# Reading the interface of a minibinder for a Photorhabdus PIN domain protein

The target is a PIN domain protein from Photorhabdus. Its binding site is a largely helical surface that mixes nonpolar side chains with polar and charged ones.

Target sequence: MKRLLLDTHVFIWWLTNNSKLGPITRNILSRGANIVYVSAVTPWEISIKRSIGKLDFRADFEIAMEKNNFFPLPISHSHAEYAGDLPRYHSDPFDRMLIVQSQMEGLTLISADSIFSQYDIRLIDARM

Starting binder, 92 residues: EKFSLKDYKIFVFKDENGILIFIIVNKKTKKVFIFYGLPDDDDEDEYDIYEGYQSGDDDDKKTLKKLSKELKKLLKSGEISKDSDGKSFDFQ

Structure prediction before any mutation:
């Protein structure tokens, strides 16, 4: 059993059946024994990037979560405080929050972004 | 009750597109609010503030409006700016 956390792109790739999400990762996400979390960061990041024209994606977040048996992960005050303490390898606040949540909640992050490997987290390469 | 910034801690981040992210925690209730600021096309030091997230089941629209107004004031005065990335503000 794995406890998994998706980054925003992986969430979108799964919902849109995008081939960038690799077959090994799709198999992992499809196993009923695994628990898949999606952070409150994800609908927030989607909303912001859509508003500035950097993302063309729309979905009812609540329906998508239920349909795929994904579990929401809220942002706690502790997550917010620890995000400020991370080393400055990466400044993107959405990614910083995912790193903190992965560390504090004991989750394995699924992402295609190699910059996450600079942090002390368990990481699955989403393209495999 | 009477709104006061002394009840809040504000964490400021900036993303690669120049968007400011404000994570605001009520120190008593631990409720989390998140706003983002988009820079003005003509003046990169001016920001439009948008609501992004609030924790818990209750929708506190009154507090959202007050926090949004206070964020605009702090940005206009320069107390918080694009240079505040990675900093926190704990009003005592």
């Amino acid at each position: 059993m794995k406890r998994l956390l998706l980054d925003t792109h992986v969430f979108i790739w799964w919902l849109t059946n995008n081939s960038k999400l690799g077959p090994i990762t799709r198999n992992i996400l499809s196993r009923g024994a695994n628990i898949v979390y999606v952070s409150a960061v994800t609908p927030w990041e989607i909303s912001i990037k859509r508003s500035i024209g950097k993302l063309d994606f729309r979905a009812d977040f609540e329906i998508a979560m239920e349909k795929n048996n994904f579990f929401p992960l809220p942002i706690s005050h502790s997550h917010a405080e620890y995000a400020g303490d991370l080393p400055r390898y990466h400044s993107d606040p959405f990614d910083r929050m995912l790193i903190v949540q992965s560390q504090m909640e004991g989750l394995t992050l699924i992402s295609a972004d190699s910059i996450f490997s600079q942090y002390d987290i368990r990481l699955i390469d989403a393209r495999m | 009750e009477k709104f006061s910034l002394k009840d809040y801690k504000i964490f400021v981040f900036k993303d690669e597109n120049g968007i400011l992210i404000f994570i605001i925690v009520n120190k008593k209730t631990k409720k989390v609010f998140i706003f983002y600021g988009l820079p003005d096309d003509d003046d990169e030091d001016e920001y439009d503030i948008y609501e992004g997230y609030q924790s818990g089941d209750d929708d506190d629209k009154k507090t959202l409006k007050k926090l949004s107004k206070e964020l605009k004031k702090l940005l206009k005065s320069g107390e918080i700016s694009k240079d505040s990335d990675g900093k926190s503000f704990d009003f005592q």

The binder lays three strands across this site. On the first, F11 rests on target A80 and E81, while F13 reaches target A83 and P93. The second and third bring I21 and I34 to target W44, Y36 to target I48, and V25, K30 and V32 to target H77.

All structures here are modelled, and all effects on binding are computed from them, not measured. Each variant is built on and compared with the current lead, the best design so far. Every change is in the binder.

## 1. F11N, I34L and Y36E

Q: Do F11N, I34L and Y36E disrupt the binder's association with the target?

A: Yes, predicted association is disrupted, and the starting design remains the current lead. On the first strand, the small, polar N11 gives up the phenylalanine's packing on target A80 and E81. On the third, L34 still meets target W44, while E36 keeps target I48 and adds a hydrogen bond to W44. The missing ring at position 11 is a plausible cause, though that change is not isolated.

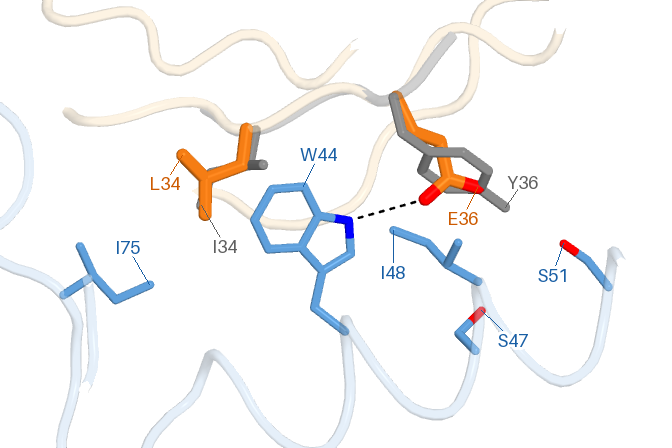
Y36E and I34L near target W44, S47, I48, S51 and I75, with old side chains gray, new ones orange and target residues blue. Each close-up shows one of several predicted models, with close polar atoms joined by dashes; only those that persist from model to model count as bonds in the text.

## 2. K30N and Y53I

Q: Does the variant with K30N and Y53I enhance binding to the target?

A: No, it reduces predicted binding. In the current lead, K30 lies against target H77, and loop residue Y53 contacts target A40 and I75, hydrogen bonding to the latter's backbone. Asparagine shortens the first side chain, and isoleucine removes the second's ring and hydroxyl. The variant cannot be placed reliably on the target, so which loss matters is unclear.

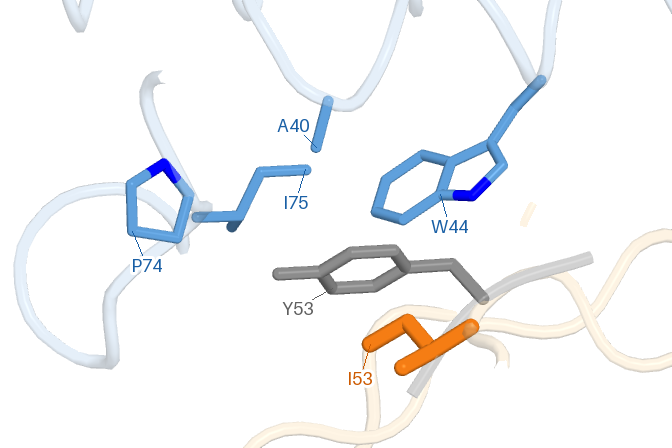
Y53I with target A40, W44, P74 and I75.

## 3. K14E, N17G and K69L

Q: Is binding to the target worse or better with K14E, N17G and K69L?

A: Worse, by prediction. Strand position 14 only grazes the target, and helix position 69 has no steady contact. G17 loses the asparagine's light touch on target I52 and K54, and nearby binder I19 also comes off I52. Glycine's flexibility may loosen this loop, although the charge changes could contribute.

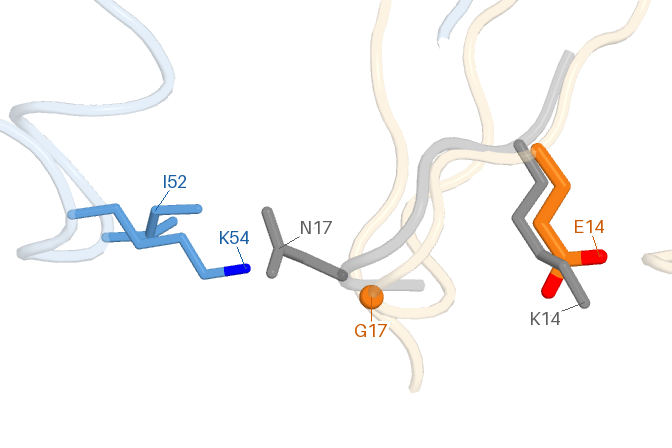
N17G and K14E with target I52 and K54.

## 4. K14L and I34L

Q: Do K14L and I34L disrupt association with the target?

A: No, association is predicted to be promoted, and this variant becomes the current lead. L34 keeps the third strand on target W44 and also reaches target I75. Leucine branches farther from the backbone than isoleucine, which may suit this nonpolar patch. L14 loses the lysine's faint contact with target S91 and P93, while binder K9 gains a salt bridge to target E81. Either change could be responsible, and both carry forward.

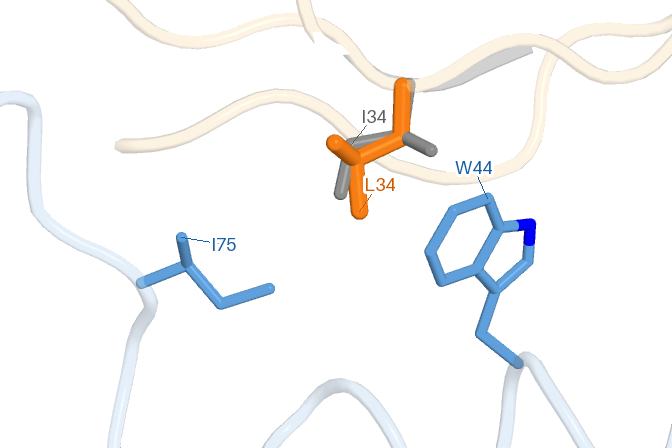
I34L beside target W44 and I75.

## 5. D15M, I21M and G52L

Q: Does the variant with D15M, I21M and G52L enhance binding?

A: No, it reduces computed binding. M15 lies against target I48, P93 and F94, where aspartate only brushes the last two. M21 adds target F94 to W44 and P93, and loop residue L52 goes from glycine's faint touch to packing on target P43 and W44. These gains do not explain the decline: more nonpolar contact need not mean a better design.

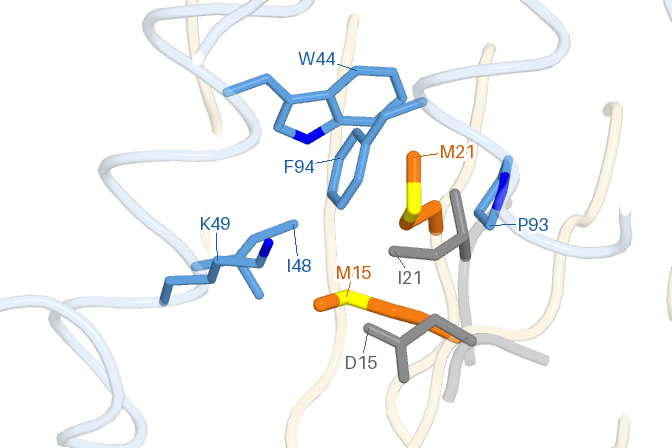
I21M and D15M with target W44, I48, K49, P93 and F94.

## 6. K9H and L34W

Q: Is binding worse or better with K9H and L34W?

A: Far worse in the prediction, with no dependable bound arrangement. Histidine is shorter than lysine and mostly neutral, so it is a poor substitute in the salt bridge to target E81. Tryptophan may be too bulky for the space L34 occupies against target W44 and I75. Either could account for the drop.

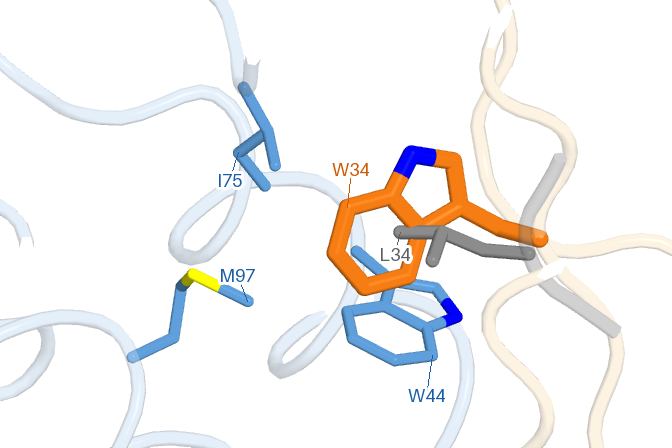
L34W with target W44, I75 and M97.

## 7. L34I, F35Y and G52D

Q: Do L34I, F35Y and G52D disrupt association?

A: Yes, modelled association is severely disrupted, and the binder's placement becomes uncertain. L34I removes the leucine that reaches both target W44 and I75. Binder F35 and G52 each skim W44, and their replacements add a hydroxyl and a negative charge. The starting design docks with isoleucine at 34, so that reversal is unlikely to be the whole explanation.

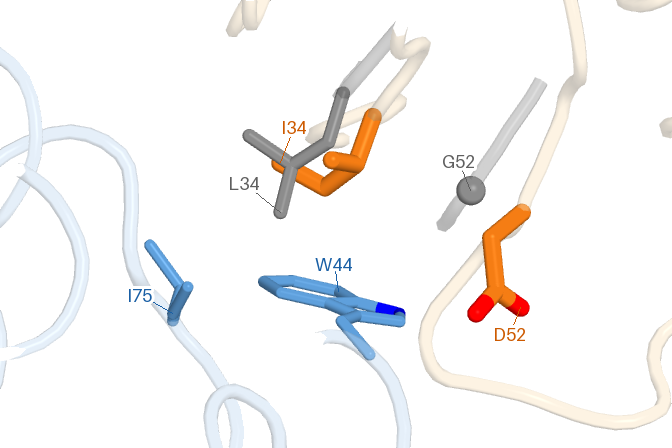
L34I and G52D with target W44 and I75.

## 8. V32I and L38S

Q: Does the variant with V32I and L38S enhance binding?

A: No, it greatly reduces predicted binding. Both changes lie on the third strand. The larger I32 keeps target S76 but loses H77, and the small, polar S38 gives up leucine's contact with target I52. Elsewhere, binder I23 trades target A80 for W44. The sheet may be shifting on the target in response to either change.

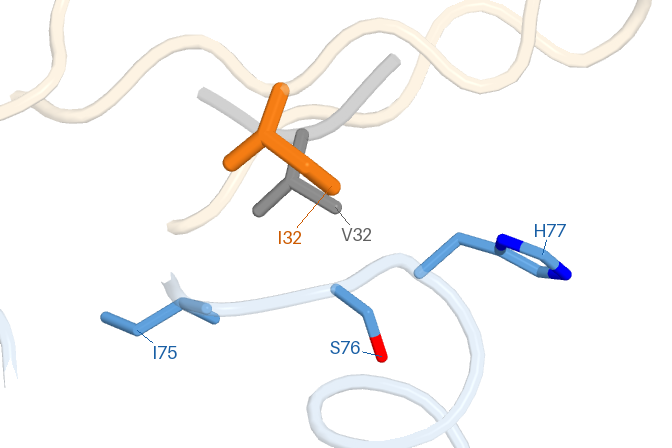
V32I beside target I75, S76 and H77.

## 9. F35A

Q: Is binding worse or better with F35A?

A: Better, as computed, and F35A joins the current lead. This third-strand position only skims target W44 with either side chain, and the differences appear elsewhere. On the binder's second strand, I19 gains target I48, I23 gains target W44, and I21 exchanges target P93 for F94. Binder F13 loses target R96, and binder Y53 loses its hydrogen bond to target I75. This lone change earns the credit, perhaps because removing a bulky ring lets the sheet settle differently.

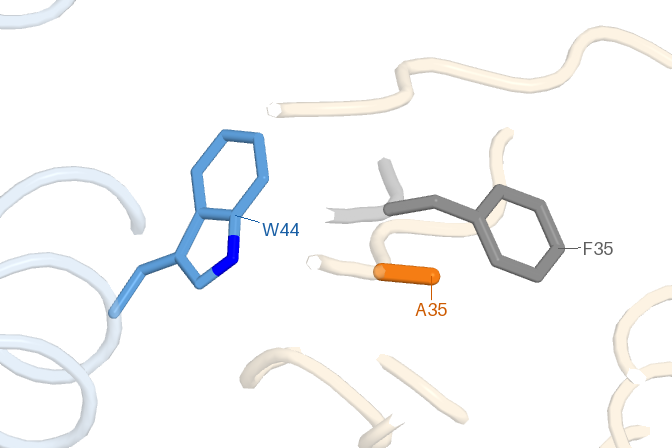
F35A near target W44.

## 10. Y53Q

Q: Does Y53Q disrupt association with the target?

A: No, predicted association is essentially unaffected, and the current lead keeps its tyrosine. There, Y53 rests on target P43 and F61 and hydrogen bonds to target E62. Glutamine holds none of these contacts, but its binder neighbor Q54 picks up target I75. The loop may be compensating, which suggests that a well-connected residue can still be replaceable.

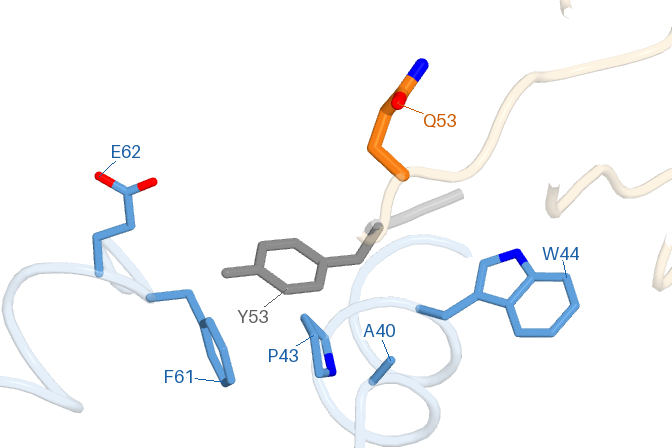
Y53Q with target A40, P43, W44, F61 and E62.

## 11. Y36E, E51A and K73E

Q: Does the variant with Y36E, E51A and K73E enhance binding?

A: Yes, it enhances predicted binding, and all three changes enter the current lead. Y36 lies against target W44 and I48, whereas E36 keeps I48 and hydrogen bonds to W44. Glutamate can accept a bond from the tryptophan's ring NH while its methylene groups meet the isoleucine. Positions 51, on the fourth strand, and 73, on the helix, have no steady target contact before or after, but their charges could matter. Y36E also appears in the unsuccessful first variant, so its own contribution remains uncertain.

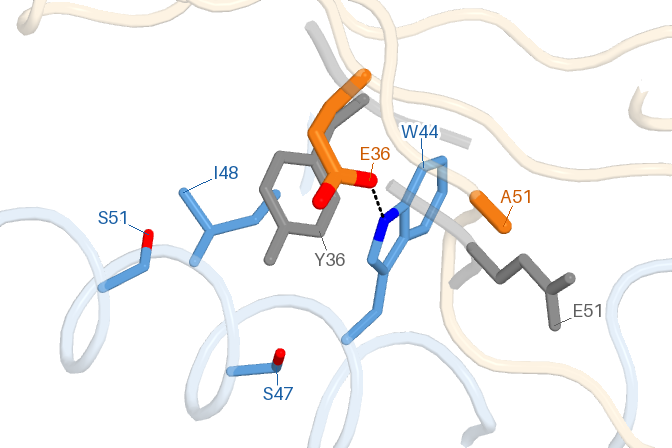
Y36E and E51A with target W44, S47, I48 and S51.

## 12. K30R, A35D and D85N

Q: Is binding worse or better with K30R, A35D and D85N?

A: Far worse, by prediction, and no trustworthy complex emerges. D85N removes the charge behind a binder loop's salt bridge to target R88. K30R enlarges the side chain that lies on target H77, and A35D puts a charge near target W44, using a residue poorly suited to strands. Their effects cannot be separated.

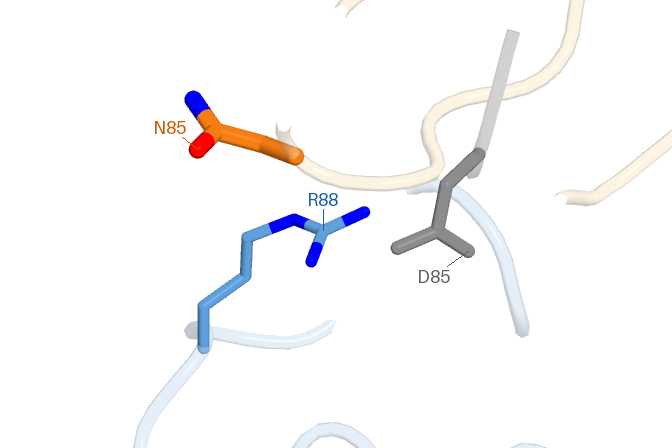
D85N near target R88, with the variant laid onto the earlier design's pose.

## 13. K9E, D15E and K30I

Q: Do K9E, D15E and K30I disrupt association?

A: Yes, computed association is severely disrupted, leaving no reliable placement. K9E puts a negative charge where lysine pairs with target E81, plausibly turning attraction into repulsion. D15E lengthens the side chain against target P93, and K30I replaces the flexible lysine on target H77 with a branched residue, so these may share the blame.

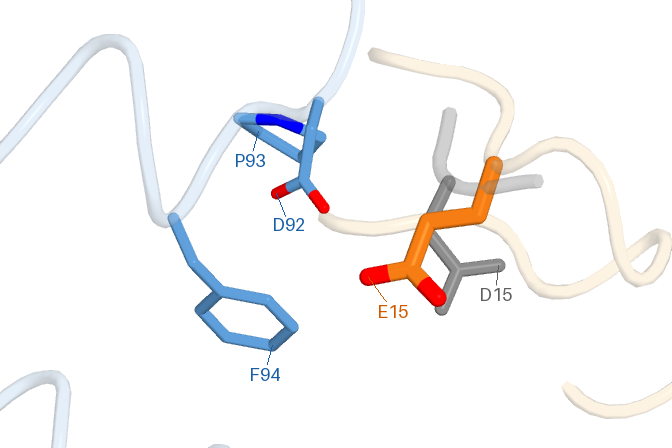
D15E with target D92, P93 and F94.

## 14. F11Y and G52E

Q: Does the variant with F11Y and G52E enhance binding?

A: No, it reduces modelled binding. Y11 preserves the ring's contacts with target A80 and E81. E52 presses on target W44, which glycine only grazes, and hydrogen bonds to target S47. Meanwhile, binder Y53 leaves target A40, P43 and W44, as binder Q54 takes up target A40, P74 and I75. This loop rearrangement may cost more than it returns, though the new hydroxyl at 11 could also matter.

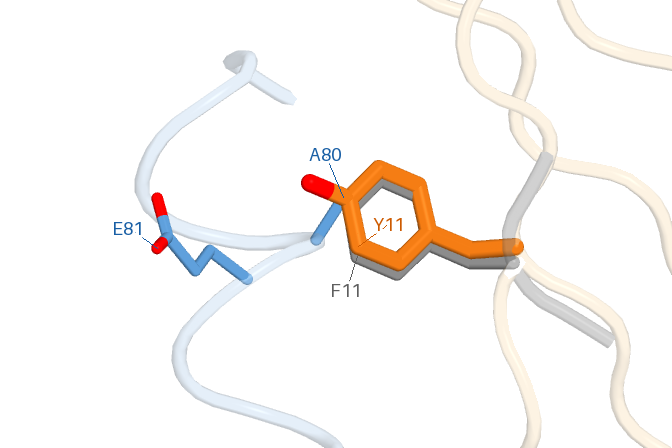
F11Y beside target A80 and E81.

## 15. N17G, K76F and E79D

Q: Is binding worse or better with N17G, K76F and E79D?

A: Far worse, as predicted. In the current lead, N17 sits against target I52 and K54 and hydrogen bonds to K54, while glycine retains only a faint touch there. Binder positions 76 and 79 have no steady target contact in either design. Both variants carrying N17G lose ground, which suggests that the asparagine helps secure this loop.

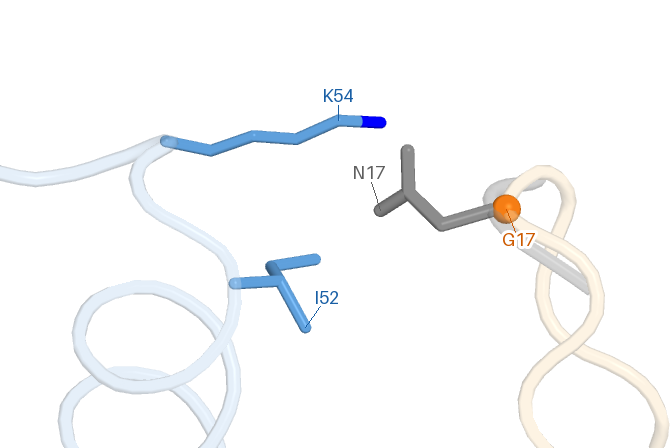
N17G beside target I52 and K54.

## 16. F11V, L38P and G52M

Q: Do F11V, L38P and G52M disrupt association?

A: Yes, association is expected to suffer greatly, and the bound arrangement is unresolved. Valine offers less surface than F11 to target A80 and E81. L38 only brushes target S51 and I52, but proline lacks a backbone NH and could distort the third strand. Methionine adds bulk to the loop near target W44. Any of these may contribute.

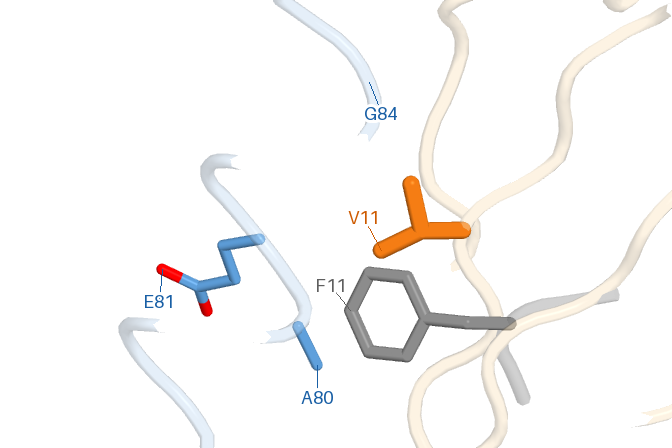
F11V with target A80, E81 and G84.

## 17. I21N and Y53W

Q: Does the variant with I21N and Y53W enhance binding?

A: No, it sharply reduces predicted binding and yields no convincing complex. I21N puts a polar amide where isoleucine meets the rings of target W44 and F94. Y53W enlarges the side chain against target A40, P43, W44 and F61, and removes the hydroxyl available to target E62. Since position 53 tolerates glutamine, I21N is a reasonable suspect, but tryptophan could cause crowding of its own.

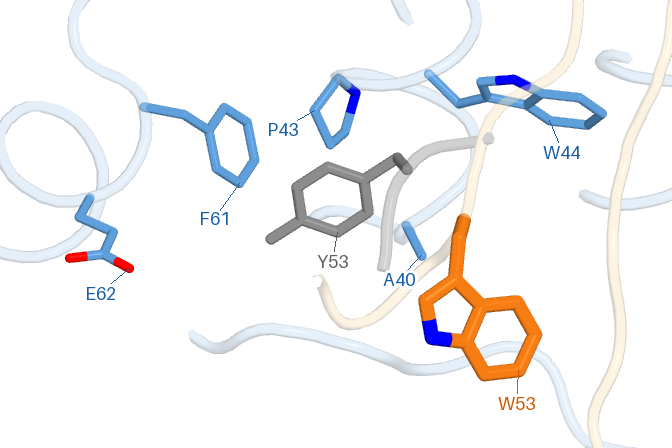
Y53W with target A40, P43, W44, F61 and E62.

## 18. V32T and L34M

Q: Is binding worse or better with V32T and L34M?

A: Far worse, as modelled, with the binder's position left in doubt. Threonine keeps valine's shape but brings a hydroxyl to its contact with target I75, S76 and H77. Methionine replaces the branched leucine on target W44 and I75 with a longer, more flexible chain. Both look conservative, so this stretch of the third strand appears to need a close fit.

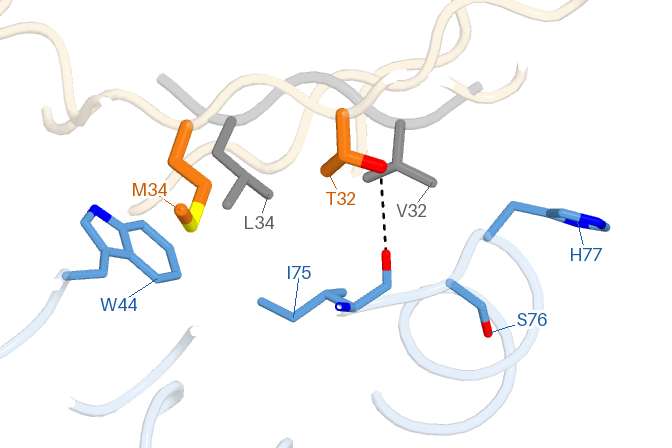
V32T and L34M with target W44, I75, S76 and H77.

## What this target wants from a binder

The best design is variant 11, which carries K14L, I34L, F35A, Y36E, E51A and K73E. Its predicted binding is far better than the starting design's, and its interface is modelled with confidence.

Final binder: EKFSLKDYKIFVFLDENGILIFIIVNKKTKKVFLAEGLPDDDDEDEYDIYAGYQSGDDDDKKTLKKLSKELKELLKSGEISKDSDGKSFDFQ

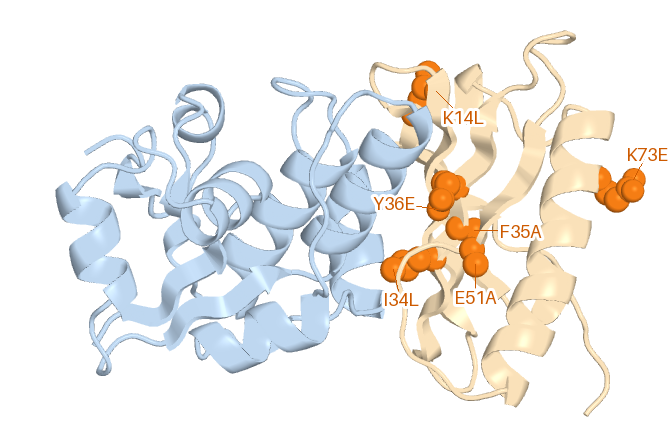
The whole final complex, with the target pale blue, the binder pale orange and side chains that differ from the start as orange spheres.

The predictions favor a sheet that presents branched, nonpolar side chains around target W44 and I75: binder I21, I23, V32 and L34, with I19 extending the patch to target I48 and I52. Binder F11 and F13 lay aromatic rings over target A80, E81, A83 and P93. Alanine is preferred to phenylalanine at binder position 35, the only gain traced to a single change.

Around this center, the favored design offers matching polar partners. Binder K9 pairs with target E81, and binder D85 with target R88. Binder N17 hydrogen bonds to target K54, binder E36 does so to target W44, and binder K30 lies along target H77. Binder Y53 makes broad contact, although glutamine does about as well in the one design where it is tried.

The predictions disfavor variants that put polar residues in the nonpolar center, enlarge binder V32 or L34, or replace binder K9, F11, N17, K30 or G52. Serine or proline at binder position 38 also accompanies large losses. These cautions all come from combined changes, so each is an inference. Overall, the predictions favor a close-fitting nonpolar sheet with complementary edges over larger side chains that merely add contact.